# Reading an antibody interface with the KorC repressor

The antibody Fv studied here covers a surface of the bacterial KorC repressor protein formed by its N-terminal segment, the end of a helix and a long loop near the C-terminus. Hydrophobic and acidic residues mingle across it.

Target sequence: MIDVRPDCLLPADQGWQQPTPDEVRAVLKAADMTGGSASKFLGLSNTRVIRRWTGGDDQIPYSAWALLCAAAGLGNIWEHQNDDFSG

Starting antibody: VH: EVKLVESGGGLVKLGGSLKLSCAASGFTFSSYAMSWVRQTPEKRLELVAAIFPGNGLTYYPDTVKGLFTISRDNAKNTLYLQMSRLKSEDTALYYCTRPRSTVPALGGLAYWGQGTSVTVSS VL: DIVLTQSTSSLSASLGDRVTITCRASQDISKYLSWYQQRPDGTVKLLIYYASKLYSGVPSRFSGSGSGTDYSLTITNLEQEDIATYFCQQSYSFYSLTFGGGTKLEIK

Predicted complex (target, then binder):
């Protein structure tokens, strides 16, 4: 179960809302990641950056969030998948 | 062309078991969340199970949790629903569904099969 | 669970009419609401997503509106093929999707 508001899963320029620390933790759990494995996945030098996001000290950047969402099976949220213009 | 074809429905006795299948084609099956939605004789629509891509997280409403199991075989492009200890309220038309987008939170179940009928009798 | 109420279960209209079908949510769903058409043969089609976005291939005489808890589907210039049951569905809780009870539309 991934307890994340759908507004956090929008493209960055189409109303994306900053996830809460709980939502970051939920996506990490859904991706089956620890702080250590998430830092490796994101190319970070240590896990303190992850802890600051999950603890609420820092806001997670869209790019890091989007990669975690993709790993969690929530899709490639940066893509404009929403509109067919035919019809 | 996206196609979803359900099979495996039928008449089953109270307390029995049944496994439904949904053959998918026309899209990258492994990239999409998939769901089973049923329509009761009273014509109400209910989600009964969902499965996400990747590590395959699942969701069940409380009414069927512990009784139904959704699964997928990405190599065969097939979605399954294993139903156990069937009750009369499980009588319904069972649809296989796919969202419009690989981002399921954006909403819209764009593709539905024709449904497979399950009747639970005493 | 988020409960969706379609207060009208059945409605009759004439060809060429404009009809509006309503859907009320038990909580704010932030426009994460979709509309479906189920034809008498059981075929289900997505019409509208995100309250007002028209799905590909759906005629422009279908439109959706609303926000918060109150949503509606409007069909203009009714045609014979519009004989169907219309369901709303929320995806705000995108794991626990719930549907309205349906509104059956008949053409007299």
């Amino acid at each position: 179960m991934i307890d994340v508001r759908p507004d956090c899963l929008l493209p960055a320029d189409q109303g994306w809302q900053q996830p809460t620390p709980d939502e970051v933790r939920a996506v990490l759990k859904a991706a089956d990641m620890t702080g250590g494995s998430a830092s490796k996945f994101l190319g970070l030098s240590n896990t303190r950056v992850i802890r600051r996001w999950t603890g609420g000290d820092d806001q997670i950047p869209y790019s890091a969030w989007a990669l975690l969402c993709a790993a969690a099976g929530l899709g490639n949220i940066w893509e404009h998948q929403n509109d067919d213009f035919s019809g | 062309e996206v196609k979803l074809v359900e099979s495996g429905g039928g008449l089953v006795k109270l307390g029995g078991s049944l496994k439904l299948s949904c053959a998918a084609s026309g899209f990258t099956f492994s990239s999409y969340a998939m769901s089973w939605v049923r329509q009761t004789p009273e014509k109400r629509l209910e989600l009964v199970a969902a499965i996400f891509p990747g590590n395959g997280l699942t969701y069940y409403p409380d009414t069927v949790k512990g009784l139904f199991t959704i699964s997928r075989d990405n190599a065969k492009n097939t979605l399954y629903l294993q139903m156990s200890r069937l009750k009369s309220e499980d009588t319904a038309l069972y649809y296989c569904t796919r969202p419009r987008s690989t981002v399921p939170a954006l909403g819209g179940l764009a593709y539905w099969g024709q449904g497979t009928s399950v009747t639970v009798s005493s | 669970d988020i409960v969706l109420t379609q207060s009208t279960s059945s409605l009759s209209a004439s060809l060429g009419d404009r009809v509006t079908i309503t859907c009320r949510a038990s909580q704010d769903i932030s426009k994460y609401l979709s509309w479906y058409q189920q034809r008498p043969d059981g075929t289900v089609k997505l019409l509208i997503y995100y309250a007002s976005k028209l799905y590909s291939g759906v005629p422009s005489r279908f439109s959706g509106s609303g926000s918060g808890t109150d949503y509606s589907l409007t069909i203009t210039n009714l045609e014979q093929e519009d004989i169907a049951t219309y369901f709303c569905q929320q995806s705000y809780s995108f794991y626990s999707l719930t549907f309205g009870g349906g509104t059956k539309l008949e053409i007299k």

The structures and outcomes that follow are all computed, and none is measured. The prefixes H: and L: mark the antibody's heavy and light chains, each numbered sequentially, and unprefixed residues belong to KorC. Each trial is compared with the parent, the best design so far, and its swaps carry forward only if they improve on it.

## The heavy-chain loops and their light-chain neighbours

H:Val103 in CDR-H3 rests against Gly75 and Ile77, while framework residue L:Tyr49 grazes Asn82 and Asp83. What does H:p.Val103Leu + L:p.Tyr49Asp do?

The pair is predicted to be neutral. Leucine meets Pro11 and Ile77, aspartate meets Phe85, and the antibody shifts. New packing elsewhere may offset lost hydrogen bonds to the Ala30 and Asp7 backbones.

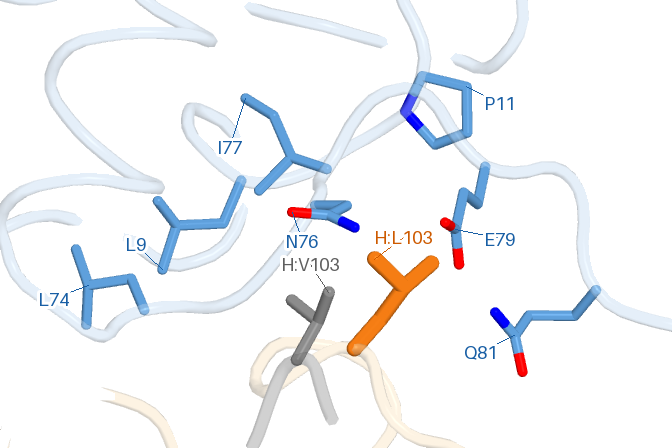
H:p.Val103Leu near Pro11 and Ile77, with the old side chain gray, the new one orange and target residues blue. Throughout, dashed lines are the polar contacts of just the one model drawn; the text goes by what most predictions agree on, which may be fewer bonds.

L:Tyr92 in CDR-L3 lies against Pro6. How does the larger ring of L:p.Tyr92Trp fare?

Predicted binding is about the same. Tryptophan keeps Pro6 and reaches Arg5, an extra contact that apparently adds little.

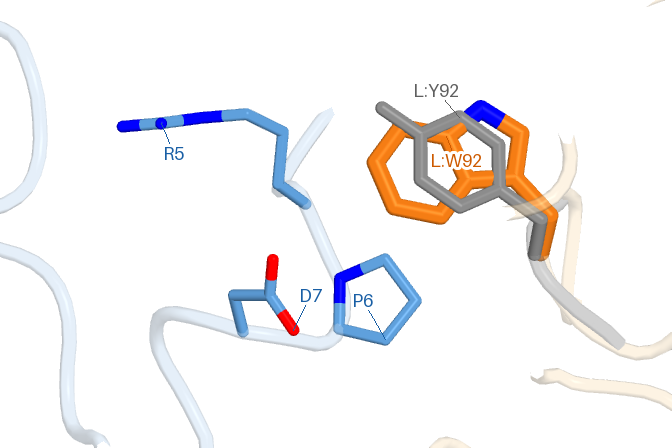
L:p.Tyr92Trp beside Arg5, Pro6 and Asp7.

Return to H:Val103, on Gly75 and Ile77, and L:Tyr49, near Asn82 and Asp83. What about H:p.Val103Ser + L:p.Tyr49Trp?

This is a predicted loss. Both new residues make only glancing contact, and the hold on Met1 and Ile2 loosens. Removing valine's hydrophobic surface is a plausible cause, but the trial cannot separate the swaps.

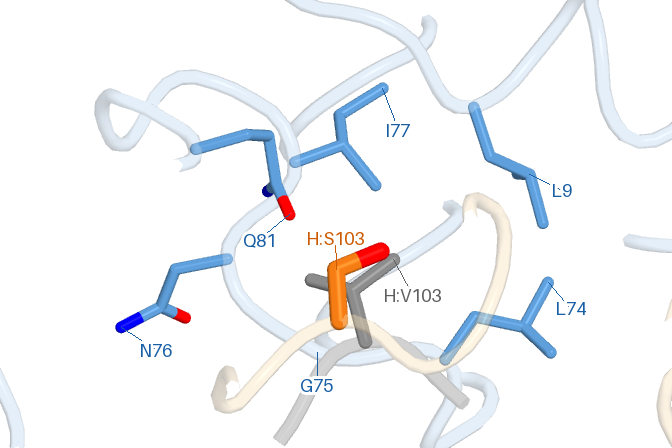
H:p.Val103Ser near Leu74, Gly75 and Ile77.

In CDR-H2, H:Tyr59 leans on Met1. Does H:p.Tyr59His matter?

It is predicted to be neutral. Histidine finds no lasting partner, and L:Tyr32 loses its hydrogen bond to the Asp7 backbone, suggesting that neither interaction is essential.

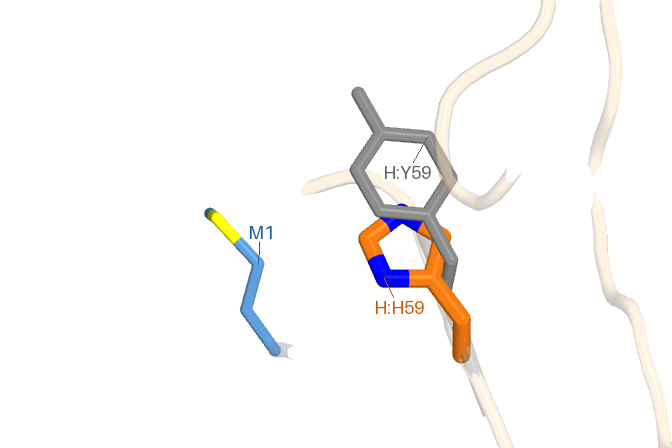
H:p.Tyr59His beside Met1.

H:Leu106 brushes Leu9 and Leu10. L:Tyr32 in CDR-L1 covers Pro6 and Asp7, hydrogen-bonding to the latter's side chain and backbone. What follows from H:p.Leu106Ala + L:p.Tyr32Asn?

Together they are predicted to be deleterious. The antibody shifts, alanine meets His80, and asparagine only skims Pro6. Losing the tyrosine's packing and bonds probably contributes, though either swap could be involved.

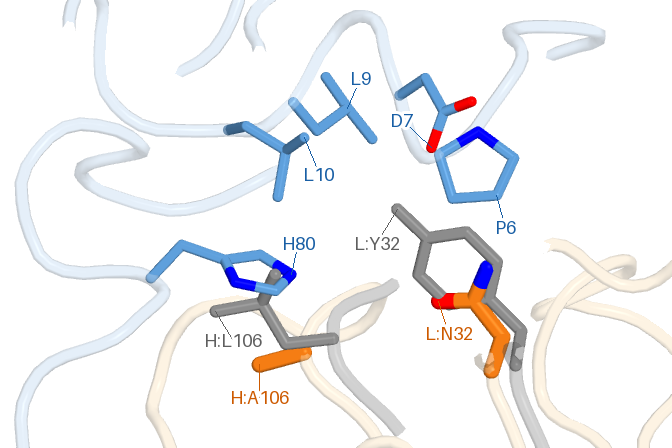
H:p.Leu106Ala + L:p.Tyr32Asn with Pro6, Asp7, Leu9 and His80.

H:Ser101 hydrogen-bonds to Gln81. What happens when H:p.Ser101Thr adds a methyl group?

The prediction hardly moves. Threonine rests against Gln81 without the hydrogen bond, perhaps trading one modest interaction for another.

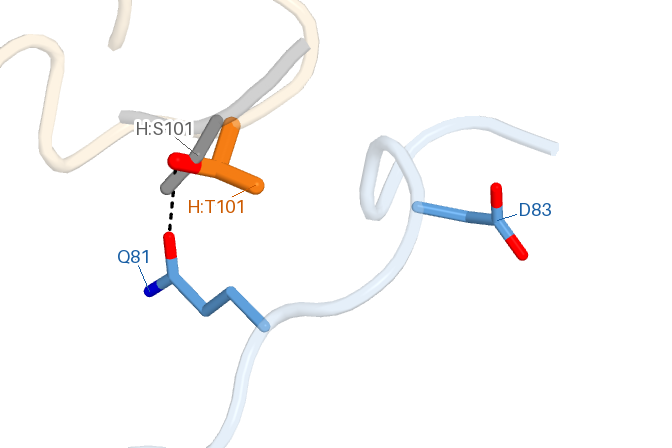
H:p.Ser101Thr near Gln81 and Asp83.

H:Leu57 contacts Ile2 and Ala30, and H:Arg100 hydrogen-bonds to the Gln81 backbone. Where does H:p.Leu57Arg + H:p.Arg100Leu lead?

No clear change is predicted. H:Arg57 keeps the packing and bonds to the Ala30 and Ala72 backbones, while H:Leu100 scarcely reaches Gln81. The effects may cancel, or both may be small.

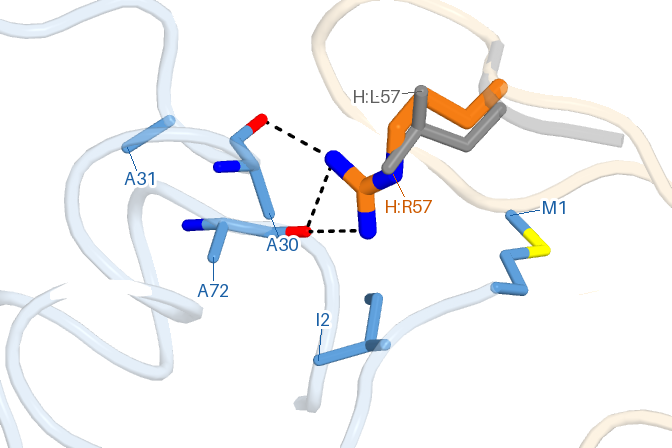
H:p.Leu57Arg with Ile2, Ala30 and Ala72.

## CDR-H3 and the light chain around Pro6 and Leu9

H:Leu106 has only marginal contact with Leu9 and Leu10. How does a long, charged side chain do here, in H:p.Leu106Arg?

It brings a predicted gain, and this design becomes the parent. Arginine hydrogen-bonds to the backbones of Leu9, Ile77 and Glu79 and lies against Pro11, while H:Pro104 meets Leu74. Its reach and its guanidinium group, a good donor to backbone carbonyls, probably let it bridge the target's N-terminal segment and C-terminal loop.

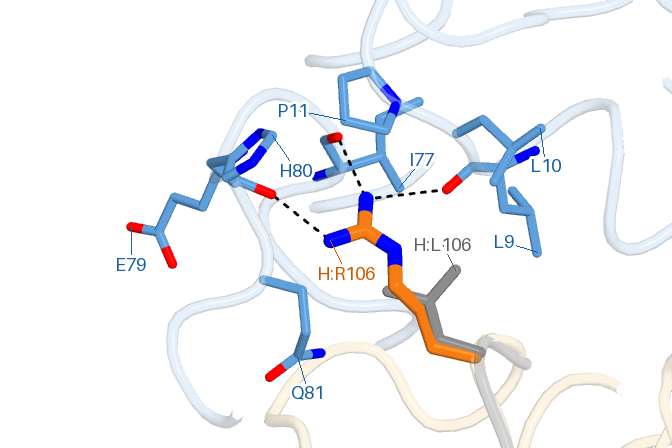
H:p.Leu106Arg among Leu9, Pro11, Ile77 and Glu79.

L:Tyr92 still sits on Pro6. What if L:p.Tyr92Leu makes it aliphatic?

The swap is predicted to be deleterious. Leucine also touches Pro6, so the contacts alone do not explain this. A flat aromatic face may suit the proline ring better.

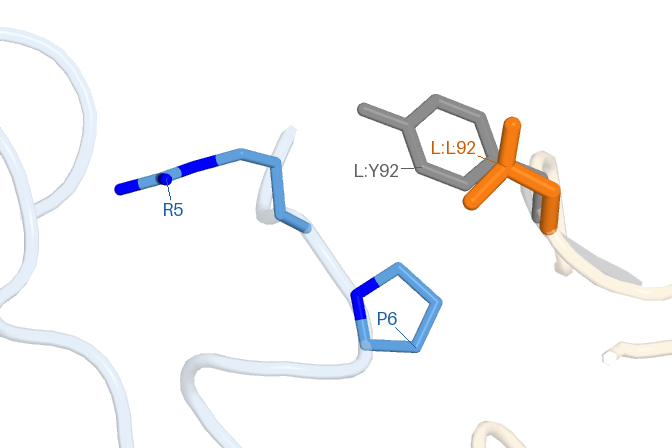
L:p.Tyr92Leu beside Arg5 and Pro6.

H:Thr102 grazes Leu74, Gly75 and Glu79, while H:Arg106 links Leu9 with Ile77 and Glu79. What comes of H:p.Thr102Leu + H:p.Arg106Leu?

A predicted loss results. Neither leucine makes firm contact. The missing arginine bonds are the likely reason, since that swap reverses the earlier gain, but the effect of H:Leu102 is not isolated.

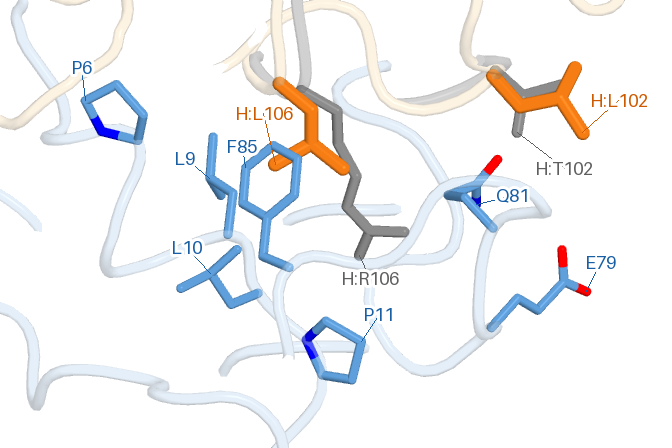
H:p.Thr102Leu + H:p.Arg106Leu near Leu9, Pro11, Glu79 and Gln81.

In this parent, H:Arg100 only brushes Gln81. Does H:p.Arg100Phe make a difference?

It is predicted to be neutral. Phenylalanine settles against Phe85, and H:Thr102 and H:Val103 pick up Asn76. The added contacts seem to count for little.

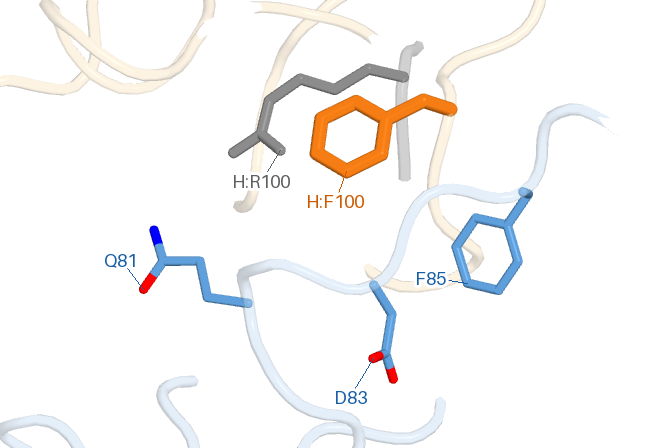
H:p.Arg100Phe with Gln81, Asp83 and Phe85.

L:Phe94 in CDR-L3 nestles against Leu9 and Leu74. What would you expect from L:p.Phe94Ser?

The answer is a predicted loss. Serine has no stable contact, and heavy-chain packing against Ala30, Leu74 and Leu9 falls away too. A small polar residue probably leaves this hydrophobic patch poorly covered.

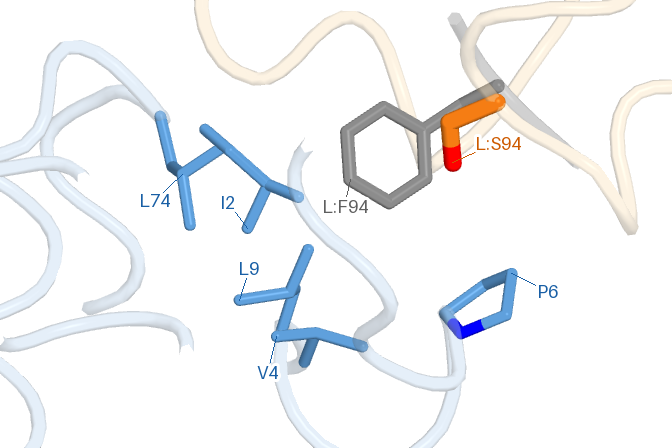
L:p.Phe94Ser near Pro6, Leu9 and Leu74.

L:Tyr32 spans Pro6 and Asp7 and hydrogen-bonds to the aspartate. How does another hydroxyl-bearing residue serve, in L:p.Tyr32Ser?

This swap is predicted to be deleterious. Serine makes no steady contact, presumably because it lacks the ring that both covers Pro6 and carries the hydroxyl out to Asp7.

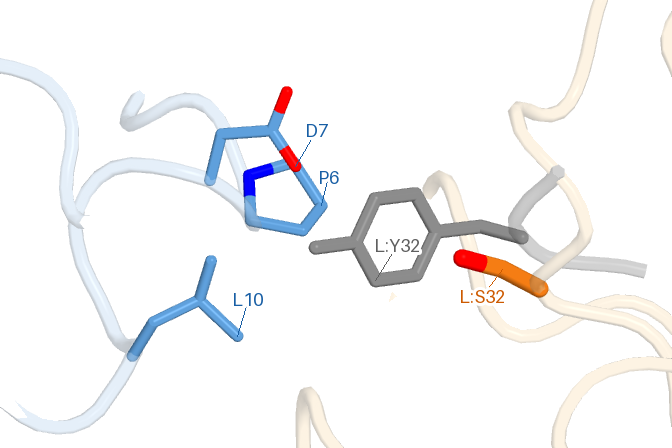
L:p.Tyr32Ser with Pro6, Asp7 and Leu10.

H:Arg106 touches Pro11 and bonds to the Leu9, Ile77 and Glu79 backbones. What happens with a different hydrogen-bond donor, in H:p.Arg106Asn?

The trial gives a predicted loss. Asparagine merely skims Leu9 and Gln81. Polarity alone appears insufficient without arginine's length or charge.

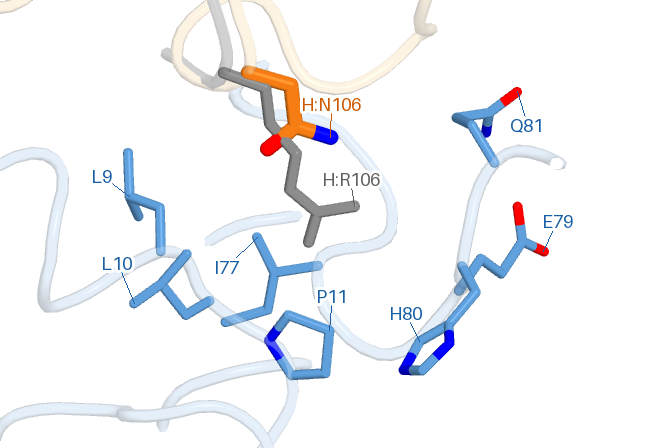
H:p.Arg106Asn among Leu9, Ile77, Glu79 and Gln81.

## CDR-L3 and the tip of CDR-H3

L:Tyr92 contacts Pro6, while L:Tyr95 lies along Met1 and Ile2 and bonds to the Ile2 backbone. How does L:p.Tyr92Arg + L:p.Tyr95Arg suit this stretch?

The combination is predicted to be deleterious. L:Arg92 contacts Arg5 and Pro6, but L:Arg95 hardly reaches Met1, and H:Tyr59 loses it. Lost aromatic packing or positive charge near Arg5 could be responsible.

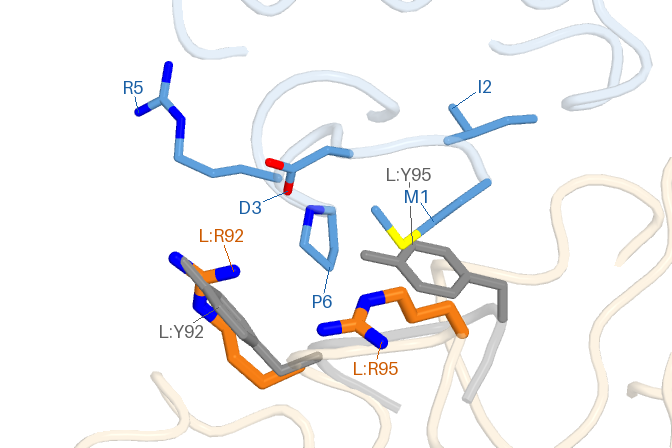
L:p.Tyr92Arg + L:p.Tyr95Arg beside Met1, Ile2, Arg5 and Pro6.

H:Val103 remains against Gly75 and Ile77. What does one more carbon do, in H:p.Val103Ile?

It is predicted to be beneficial, and it joins H:Arg106 in the parent. Isoleucine keeps both partners and adds Asn76. Unlike leucine, it retains valine's branching near the backbone, which may let it fill more space without disturbing the fit.

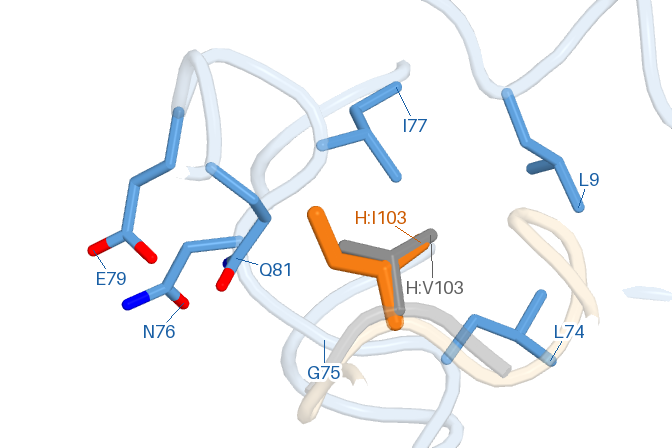
H:p.Val103Ile with Gly75, Asn76 and Ile77.

With CDR-H3 altered and L:Tyr92 still on Pro6, how does L:p.Tyr92Trp fare now?

Again there is no clear predicted change. Tryptophan contacts Arg5 and Pro6, and H:Ser101 bonds to Gln81. Either aromatic ring seems adequate.

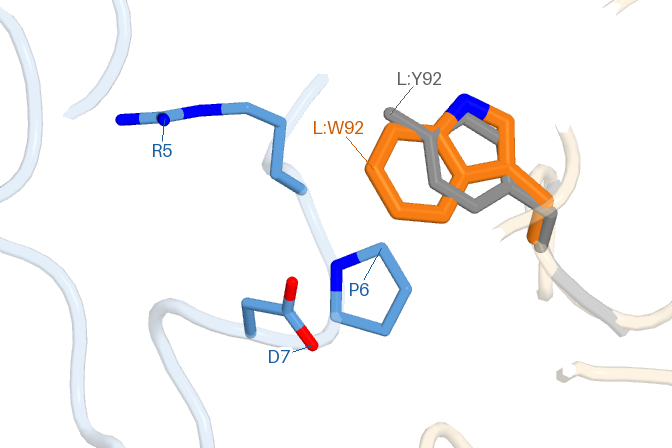
L:p.Tyr92Trp near Arg5, Pro6 and Asp7.

H:Ser101 rests on Gln81, and L:Phe94 on Leu9 and Leu74. What is the effect of H:p.Ser101Asn + L:p.Phe94Ile?

The pair yields a predicted gain, and both swaps are kept. Asparagine only grazes Asp83. Isoleucine fits against Pro6 and Leu9, and both its backbone and neighbouring L:Ser93 hydrogen-bond to Asp3, although other residues lose packing on Ile2 and Pro6. A better seating of CDR-L3 is a plausible reason, but neither swap is tested alone.

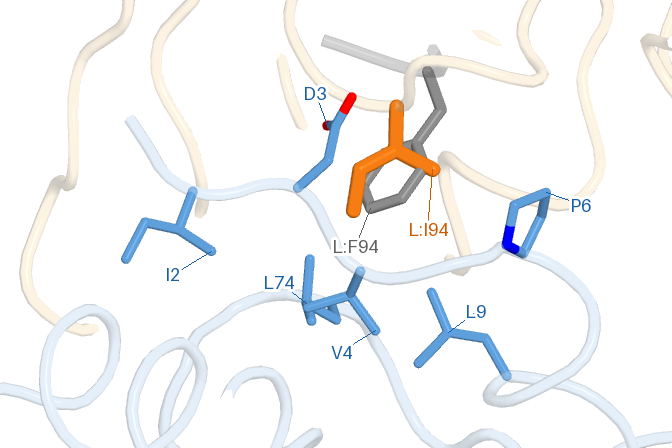
L:p.Phe94Ile among Asp3, Pro6, Leu9 and Leu74.

## The whole interface

The best design carries H:p.Ser101Asn + H:p.Val103Ile + H:p.Leu106Arg + L:p.Phe94Ile. It shows a large predicted gain over the start, and its interface is modelled with confidence.

Final antibody: VH: EVKLVESGGGLVKLGGSLKLSCAASGFTFSSYAMSWVRQTPEKRLELVAAIFPGNGLTYYPDTVKGLFTISRDNAKNTLYLQMSRLKSEDTALYYCTRPRNTIPARGGLAYWGQGTSVTVSS VL: DIVLTQSTSSLSASLGDRVTITCRASQDISKYLSWYQQRPDGTVKLLIYYASKLYSGVPSRFSGSGSGTDYSLTITNLEQEDIATYFCQQSYSIYSLTFGGGTKLEIK

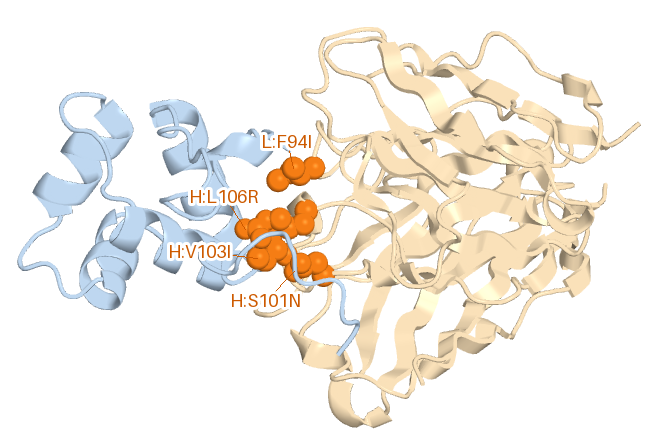
The final complex, with KorC pale blue, the antibody pale orange and side chains that differ from the start as orange spheres.

The predictions favor a binder that engages KorC's N-terminal segment and C-terminal loop together. In CDR-H3, that means the long, charged H:Arg106 bonding to the backbone of both, and the branched, hydrophobic H:Ile103 against Gly75 through Ile77.

On the light chain, they favor L:Tyr32 across Pro6 and Asp7, an aromatic ring at L:92 on Pro6, and a hydrophobic residue at L:94 on Leu9, with isoleucine doing best when paired with H:Asn101. Positions H:57, H:59 and H:100 appear more tolerant.

They argue against serine at L:32 or L:94, leucine at L:92, and shorter, uncharged residues at H:106. Paired swaps also cast doubt on serine at H:103 and arginines at L:92 and L:95. Extra contact with Arg5 or Phe85 brings no predicted benefit in these trials.